# Side-chain swaps in a nanobody against a Pleocyemata DRBM protein

The target is a DRBM domain-containing protein from Pleocyemata, possibly just one domain of it. The binder is a 116-residue nanobody. All structures and binding outcomes here come from computer prediction, with nothing measured at the bench.

Target: MKAESNFPFQSTEPVKVPNPAKQVPEGAASMHPVMVLHQMKPGLLYNTNQTTRDNKSFFTVTADIDGKEFSGKGTNVKKAKFFLANTAILGLYGVESTFEISA

Starting design: EVQLVESGGGLVQAGGSLRLFCAASGFTVSEYNMAWLRQAPGKRREWVALITIGGNIHYADSVKDRFTISRDNAKNTVSLQMNSLKPEDTAIYFCARDFSGKFGLWGQGTQVTVSS

Co-folded model of the target and the binder:
């Protein structure tokens, strides 16, 4: 089944006013970690690499955040990005996520 | 089958040291983000140390400069060297892979008790 690109993932467009605070959002642990990371670091750039092992593809997503490299590995880009963000918000902001993504 | 088994816990006097071990089977530790977390009686679980796939290391402020996380790829283990232990370090220590609720893999934990 094709997942729609407009599937309920909140798009974070910058508001017209400057982003004044670097506060962790209220309820961050229950938010999608990618959304939390995006709010803390608007415009964050990700690098994606694909490797193949035993005829199976794996994706590694990496990002440099505040001079620290974070990465995630998964069977698709969305999972890899989730693991990156989950790890990053823990290491950078102390947020232990309870958000559940689909398999 | 994937599994994590912690060991090395015990009773130690304040100021002492312990080394915890986390043995992984069914996957390669260097291919995942790995962490140590701990839970003291009556408290919520808190993270302690994190080693990323790329080998970058992060610590909670409460253990920084006293604890060292390391990875031994030949033995497929993650370790936590704990120095200058304090009574407030008393907890069950858990090793975790990916440490998300649904996709996280957790061991059963090993008890560390620091006496005055």
């Amino acid at each position: 089944m094709k997942a729609e690109s407009n599937f309920p993932f909140q798009s974070t467009e910058p508001v017209k006013v400057p982003n004044p605070a670097k506060q962790v959002p209220e309820g961050a642990a229950s938010m999608h970690p990618v959304m939390v990371l995006h709010q803390m670091k608007p415009g964050l750039l990700y690098n994606t690499n694909q490797t193949t092992r035993d005829n199976k593809s794996f994706f590694t997503v990496t990002a440099d955040i505040d001079g620290k490299e974070f990465s995630g590995k998964g069977t698709n880009v969305k999972k890899a990005k989730f693991f990156l963000a989950n790890t990053a918000i823990l290491g950078l902001y102390g947020v232990e996520s309870t958000f559940e993504i689909s398999a | 089958e994937v599994q994590l088994v912690e060991s090395g816990g015990g009773l130690v006097q304040a100021g002492g040291s312990l080394r915890l071990f986390c043995a992984a089977s069914g996957f390669t530790v260097s291919e995942y983000n790995m962490a140590w977390l701990r839970q003291a009686p009556g408290k919520r679980r808190e993270w302690v140390a994190l080693i990323t796939i790329g080998g970058n290391i992060h610590y909670a402020d409460s253990v920084k400069d006293r604890f060292t996380i390391s990875r031994d790829n030949a033995k497929n283990t993650v370790s936590l060297q704990m120095n200058s232990l304090k009574p407030e370090d008393t907890a069950i220590y858990f090793c975790a892979r990916d440490f998300s609720g649904k996709f996280g893999l957790w061991g059963q934990g090993t008890q560390v008790t620091v006496s005055s």

Residues are numbered sequentially along each chain, without an antibody numbering scheme.

The starting design sits across a target helix and its neighbouring strand. CDR3 covers the helix around the target's Phe82, Phe83 and Leu90 and reaches the C-terminal tail. CDR2 follows the strand from target Lys68 to Gly72. CDR1 links strand and helix through binder Asn33, while binder Glu31 forms salt bridges with target Arg53 and Lys73. Each candidate is made from the best design so far and compared with it.

## The helix face and the adjoining strand

The first candidate carries D98L in CDR3, where Asp98 rests against target Phe83. It is predicted to bind much more weakly, and no reliable pose emerges. Leucine looks like a natural partner for an aromatic ring, so the contact does not explain this. Aspartate may help shape the loop.

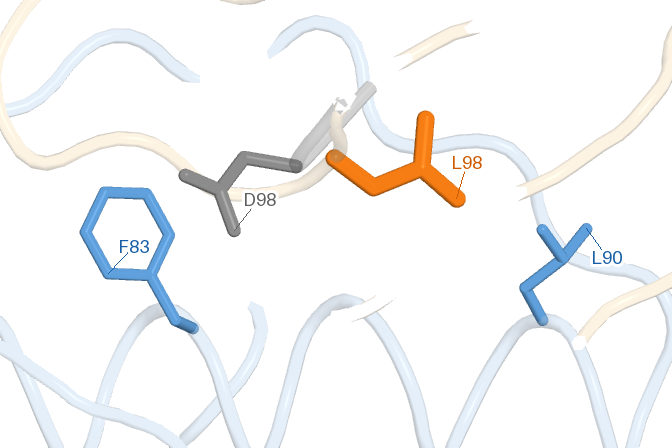
D98L, with the variant laid onto the earlier pose, shows the old side chain in gray, the new in orange, and target Phe83 and Leu90 in blue. Each close-up shows one of several predicted models, with close polar atoms joined by dashes; some don't hold up in repeat predictions, and the text doesn't count them.

Next come N33T in CDR1 and N56H in CDR2. Binder Asn33 hydrogen-bonds to the target's Ser71 backbone and Thr87, and binder Asn56 to its Glu69 backbone. The pair is predicted to diminish binding sharply, leaving the placement uncertain. Disrupted hydrogen bonds are a plausible cause, but neither swap can be singled out.

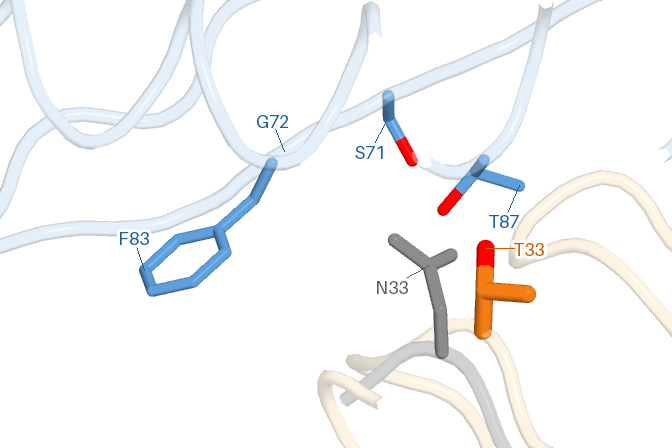
N33T is shown with target Ser71, Gly72, Phe83 and Thr87.

D98F puts an aromatic ring in place of binder Asp98, beside target Phe83. Predicted binding is far weaker, again without a trustworthy pose. As with leucine, a larger, nonpolar side chain may crowd the site or unsettle CDR3.

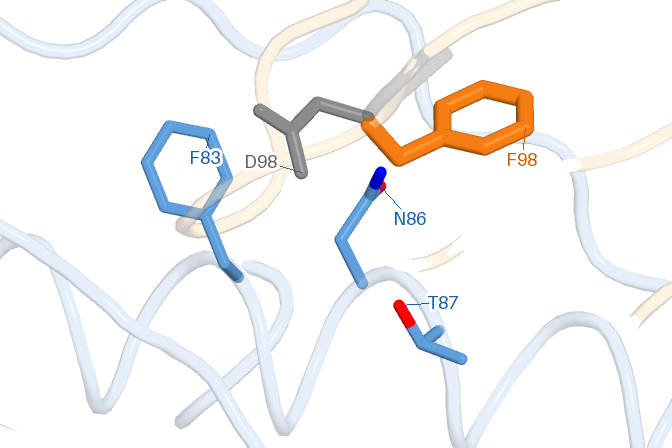
D98F, laid onto the earlier pose, appears with target Phe83, Asn86 and Thr87.

In CDR2, H58Y replaces a histidine lying against target Lys68 and Phe70. This candidate is predicted to bind more tightly and becomes the best design so far. Binder Tyr58 meets target Phe70 and Gly91, and binder Thr52 now reaches Phe70 too, although binder Phe99 leaves target Thr87. The larger ring probably covers the gap between strand and helix better.

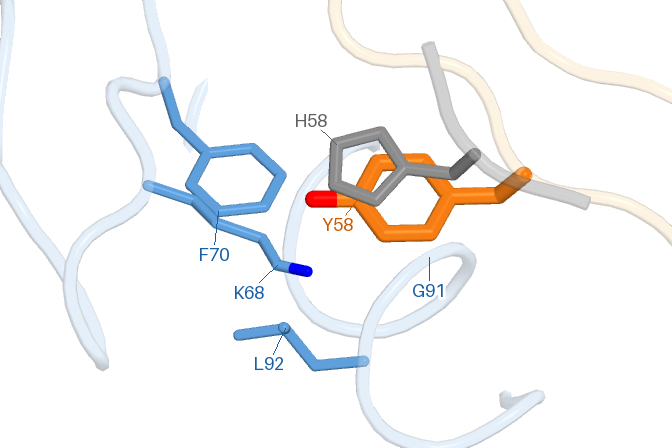
H58Y is shown with target Lys68, Phe70, Gly91 and Leu92.

N56Y and G101P come together. Binder Asn56 bonds to the backbone of target Glu69, while Gly101 in CDR3 only grazes target Glu100. The pair is predicted to boost binding, and both are kept. Binder Tyr56 leans on target Lys68, which gains a hydrogen bond from binder Tyr58. Binder Pro101 just brushes the target's tail. Better coverage of the lysine or a stiffer CDR3 could be responsible.

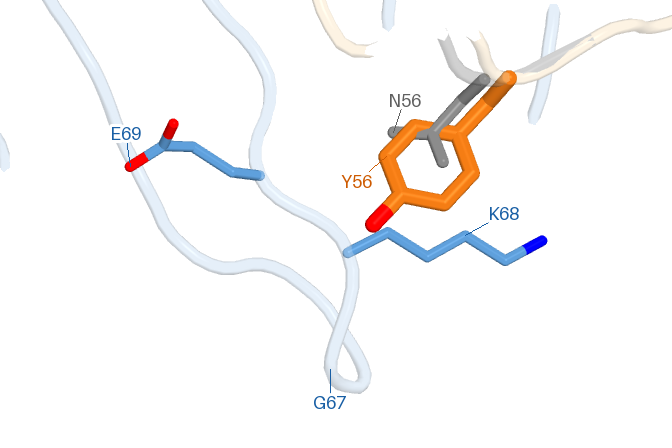
N56Y is shown with target Gly67, Lys68 and Glu69.

I53L changes the branching of a CDR2 side chain that now touches target Ser71. The candidate is predicted to bind more weakly. Leucine keeps that contact, and binder Lys102 gains a backbone hydrogen bond to target Glu100, so the contacts offer no explanation.

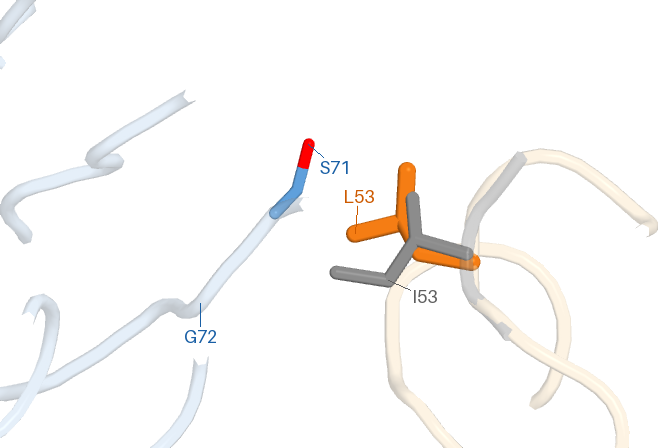
I53L is shown with target Ser71 and Gly72.

T52M in CDR2 is paired with F99Y in CDR3. Binder Thr52 sits against target Phe70 and Thr87. Binder Phe99 touches target Leu90 and bonds through its backbone to target Asn86. Together the swaps are predicted to diminish binding greatly. Both new residues keep those contacts, and Tyr99 adds a hydrogen bond to target Glu96. However, binder Leu50 leaves target Leu90, and binder Tyr58 loses its bond to target Lys68. Added bulk at either position may push neighbours out of place.

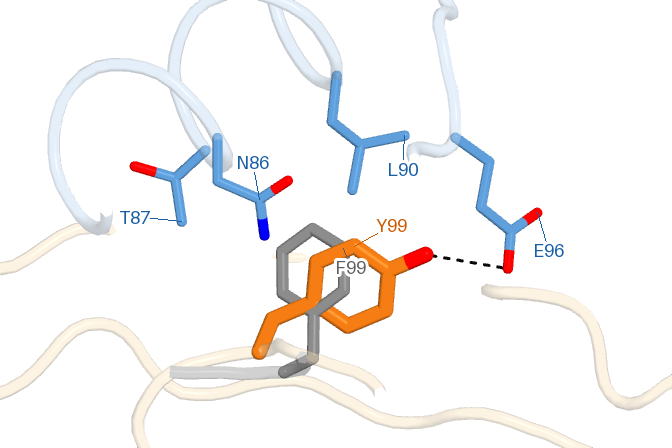
F99Y is shown with target Asn86, Thr87, Leu90 and Glu96.

Y56D and S100D add negative charge where binder Tyr56 meets target Lys68 and binder Ser100 meets target Phe82. The prediction is for weaker binding. Each aspartate keeps its neighbour, but no salt bridge forms with the lysine. Binder Thr52 leaves target Thr87, and binder Phe99 loses its bond to target Asn86. Partly burying either charge without a partner may be costly.

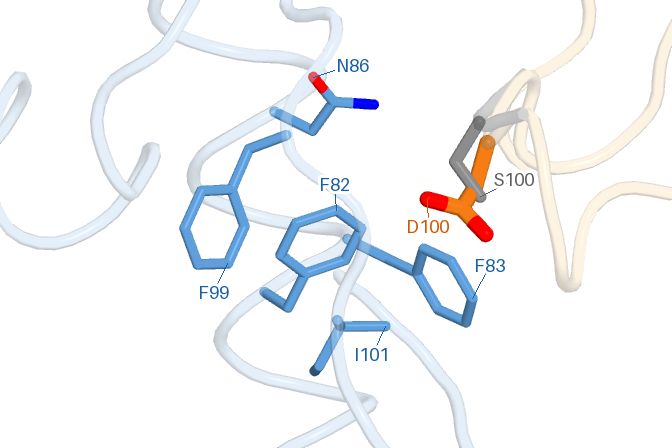
S100D is shown with target Phe82, Phe83, Asn86 and Ile101.

T52N alters the binder threonine lying between target Phe70 and Thr87. This candidate is predicted to bind more weakly. Asparagine trades that packing for a hydrogen bond to the target's Glu69 backbone, while the bonds from binder Tyr58 to target Lys68 and binder Phe99 to target Asn86 disappear. Threonine's compact, branched shape seems to suit this space.

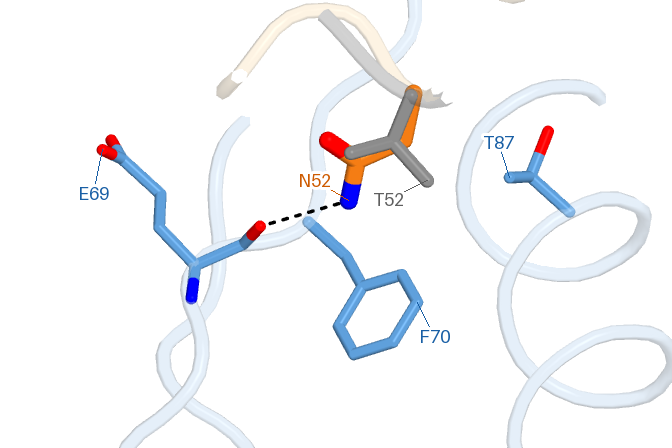
T52N is shown with target Glu69, Phe70 and Thr87.

N33D turns the binder amide linking target Ser71 and Thr87 into an acid of nearly the same shape. It is predicted to diminish binding severely. Aspartate still bonds to Thr87 but loses the Ser71 backbone, and binder Thr52 also parts from Thr87. Asparagine can both donate and accept hydrogen bonds, whereas charged aspartate only accepts, which likely matters here.

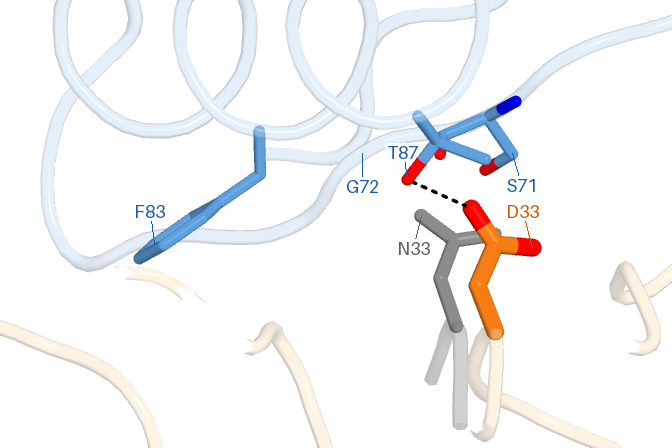
N33D is shown with target Ser71, Gly72, Phe83 and Thr87.

Y56R is combined with D98F, replacing the binder residues against target Lys68 and Phe83, respectively. The candidate is predicted to bind far more weakly. Binder Arg56 stays by Lys68 and bonds to the target's Gly67 backbone, while binder Phe98 shifts to target Leu90 and binder Phe99 takes over Phe83. Several CDR2 contacts vanish. D98F fared badly alone on the starting design, so this rearrangement says little about arginine itself.

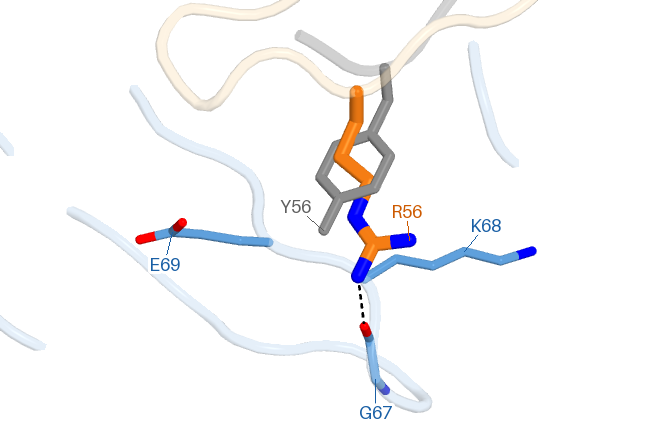
Y56R is shown with target Gly67, Lys68 and Glu69.

## The C-terminal tail and the strand contacts

Y58N and F103S each remove a ring. Binder Tyr58 bonds to target Lys68 and touches Phe70 and Gly91. Phe103, in CDR3, spans the target's Lys79, Phe83 and tail residues Ile101 to Ala103. Predicted binding falls steeply. Binder Asn58 bonds to the Gly91 backbone, with binder Tyr56 moving onto Phe70 and Gly91, and binder Ser103 retains only Phe83. Lost packing at either site could be the cause.

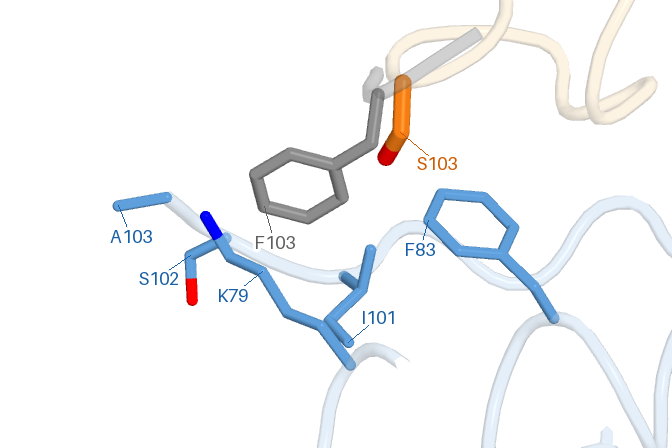
F103S, from the paired swap, is shown with target Lys79, Phe83 and Ile101 to Ala103.

F103S is now tried alone, removing the same ring from between the target's helix and tail. Predicted binding is about unchanged, and the swap is not kept. Serine again touches only target Phe83, so the ring's broad contact apparently brings little net benefit. This points to Y58N as the likely source of the preceding loss.

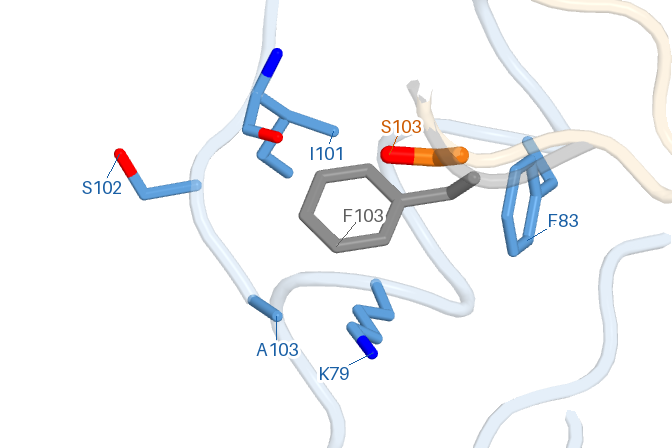
F103S alone is shown with target Lys79, Phe83 and Ile101 to Ala103.

F103V puts a small, branched hydrocarbon into that same spot between target Phe83 and the tail. It is predicted to boost binding and is carried forward. Valine keeps target Phe83, Ile101 and Ala103 while giving up Lys79 and Ser102. It probably supplies the nonpolar contact that serine lacks, with an easier fit than phenylalanine.

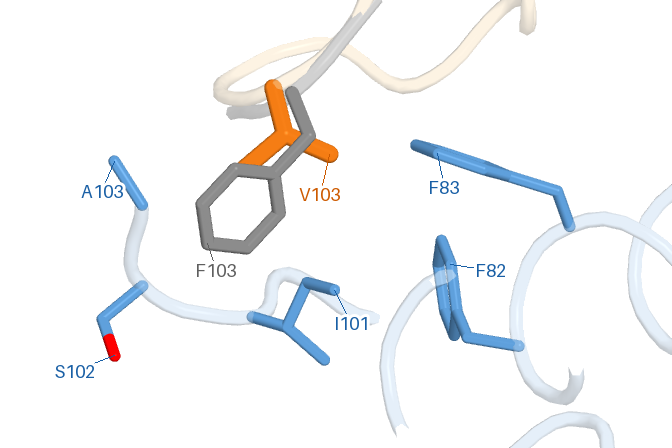
F103V, with the old binder laid onto the new pose, appears with target Phe82, Phe83 and Ile101 to Ala103.

N33E places a longer, acidic side chain where binder Asn33 joins target Ser71 and Thr87. The result is much weaker predicted binding. Glutamate bonds to the Ser71 backbone and touches Thr87 but no longer hydrogen-bonds to it. Binder Leu50 and Thr52 also lose contacts with the helix. Each acid thus keeps only part of asparagine's bridge, suggesting that the site prefers a short, neutral amide.

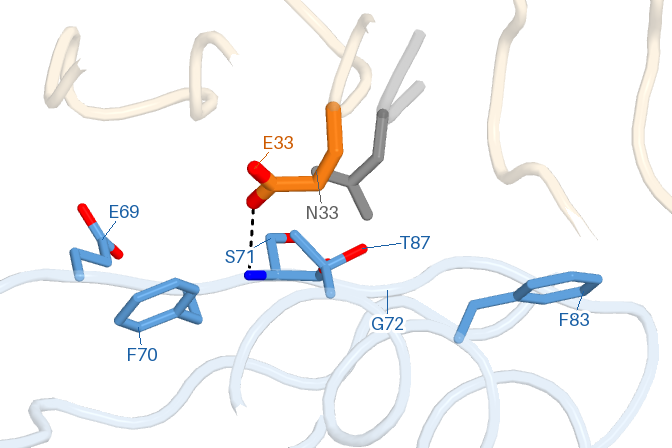
N33E is shown with target Glu69 to Gly72, Phe83 and Thr87.

I53A shrinks the binder residue against target Ser71, while V103L enlarges the one against target Phe83, Ile101 and Ala103. This candidate is predicted to bind more tightly and becomes the best design so far. Alanine hardly reaches Ser71, leucine keeps valine's partners, and binder Glu31 loses its salt bridge to target Lys73. The contacts do not explain the gain, which could come from less crowding at the strand or better filling by the tail.

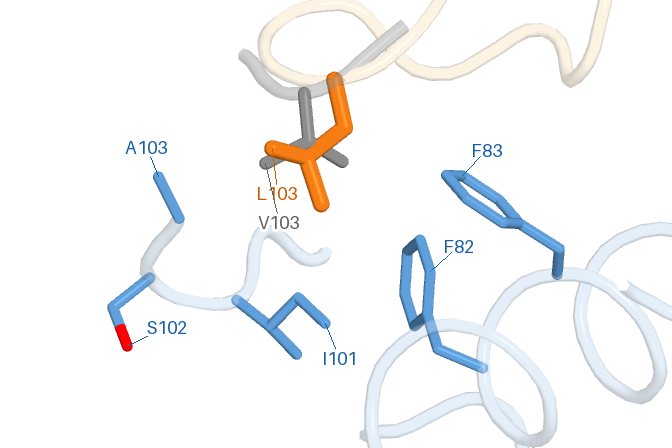
V103L is shown with target Phe82, Phe83 and Ile101 to Ala103.

Y56N and Y58H restore the starting residues where the binder's tyrosines both meet target Lys68, with Tyr58 also touching target Gly91. The pair is predicted to diminish binding. Binder Asn56 and His58 bond to the backbones of target Glu69 and Gly91, respectively, and binder Lys102 gains a salt bridge to target Glu100. These additions apparently do not make up for the larger rings and Tyr58's bond to Lys68.

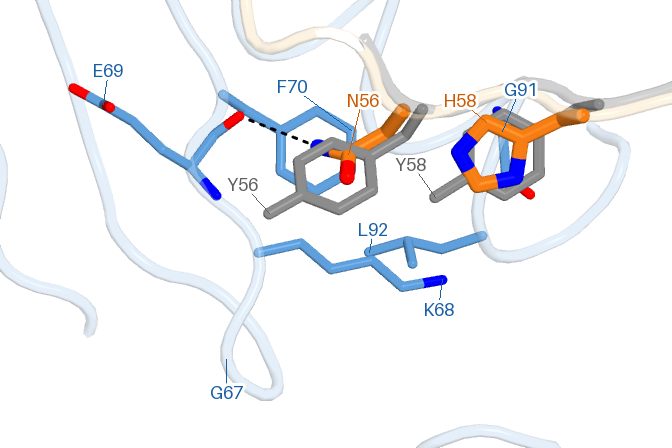
Y58H and Y56N are shown with target Gly67 to Phe70, Gly91 and Leu92.

L103I rebranches the binder side chain nestled among target Phe83, Ile101 and Ala103. The candidate is predicted to bind about as tightly, so leucine stays. Isoleucine also reaches target Phe82, while binder Phe99 loses its packing against target Asn86. The site seems to accept either shape.

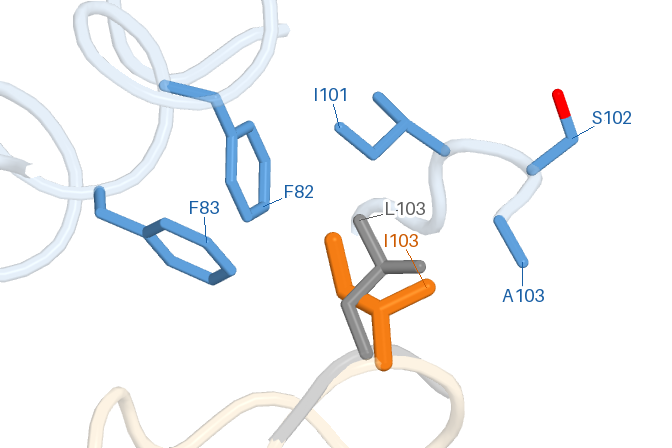
L103I is shown with target Phe82, Phe83 and Ile101 to Ala103.

## The whole interface

The best design overall carries I53A, N56Y, H58Y, G101P and F103L. It is predicted to bind far more tightly than the starting design, and its interface is modelled with confidence.

Final design: EVQLVESGGGLVQAGGSLRLFCAASGFTVSEYNMAWLRQAPGKRREWVALITAGGYIYYADSVKDRFTISRDNAKNTVSLQMNSLKPEDTAIYFCARDFSPKLGLWGQGTQVTVSS

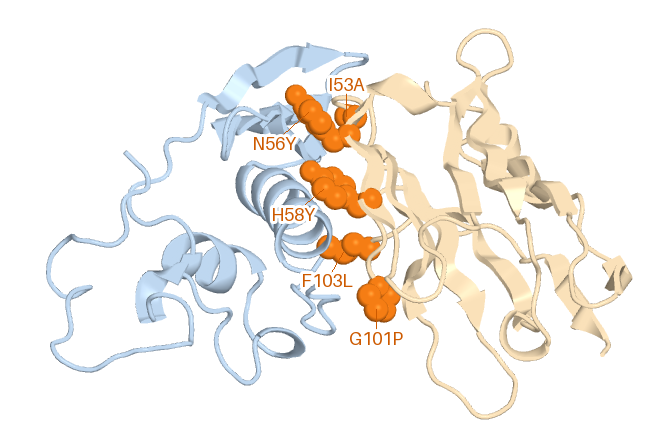
The final complex shows the target in pale blue, the binder in pale orange, and side chains that differ from the start as orange spheres.

The predictions favor a binder that holds helix and strand together, with a neutral asparagine at position 33 bonding to target Ser71 and Thr87. They also favor a compact threonine at binder 52 against target Phe70 and Thr87, and a tyrosine at binder 58 reaching target Lys68 and Gly91. Along the helix, binder Trp47, Leu50 and Phe99 cover target Leu90, while binder Asp98 and Ser100 meet target Phe83 and Phe82. Binder 103 does best with a branched aliphatic side chain between target Phe83 and the tail. Binder Ala53, Tyr56 and Pro101 belong to favored combinations, but their individual value is unresolved.

The predictions disfavor acids at binder 33, large nonpolar residues at 98, asparagine at 52 and leucine at 53, and probably the loss of the ring at 58. They also caution against judging a swap by its new hydrogen bonds, since several candidates gain one and are still predicted to bind more weakly.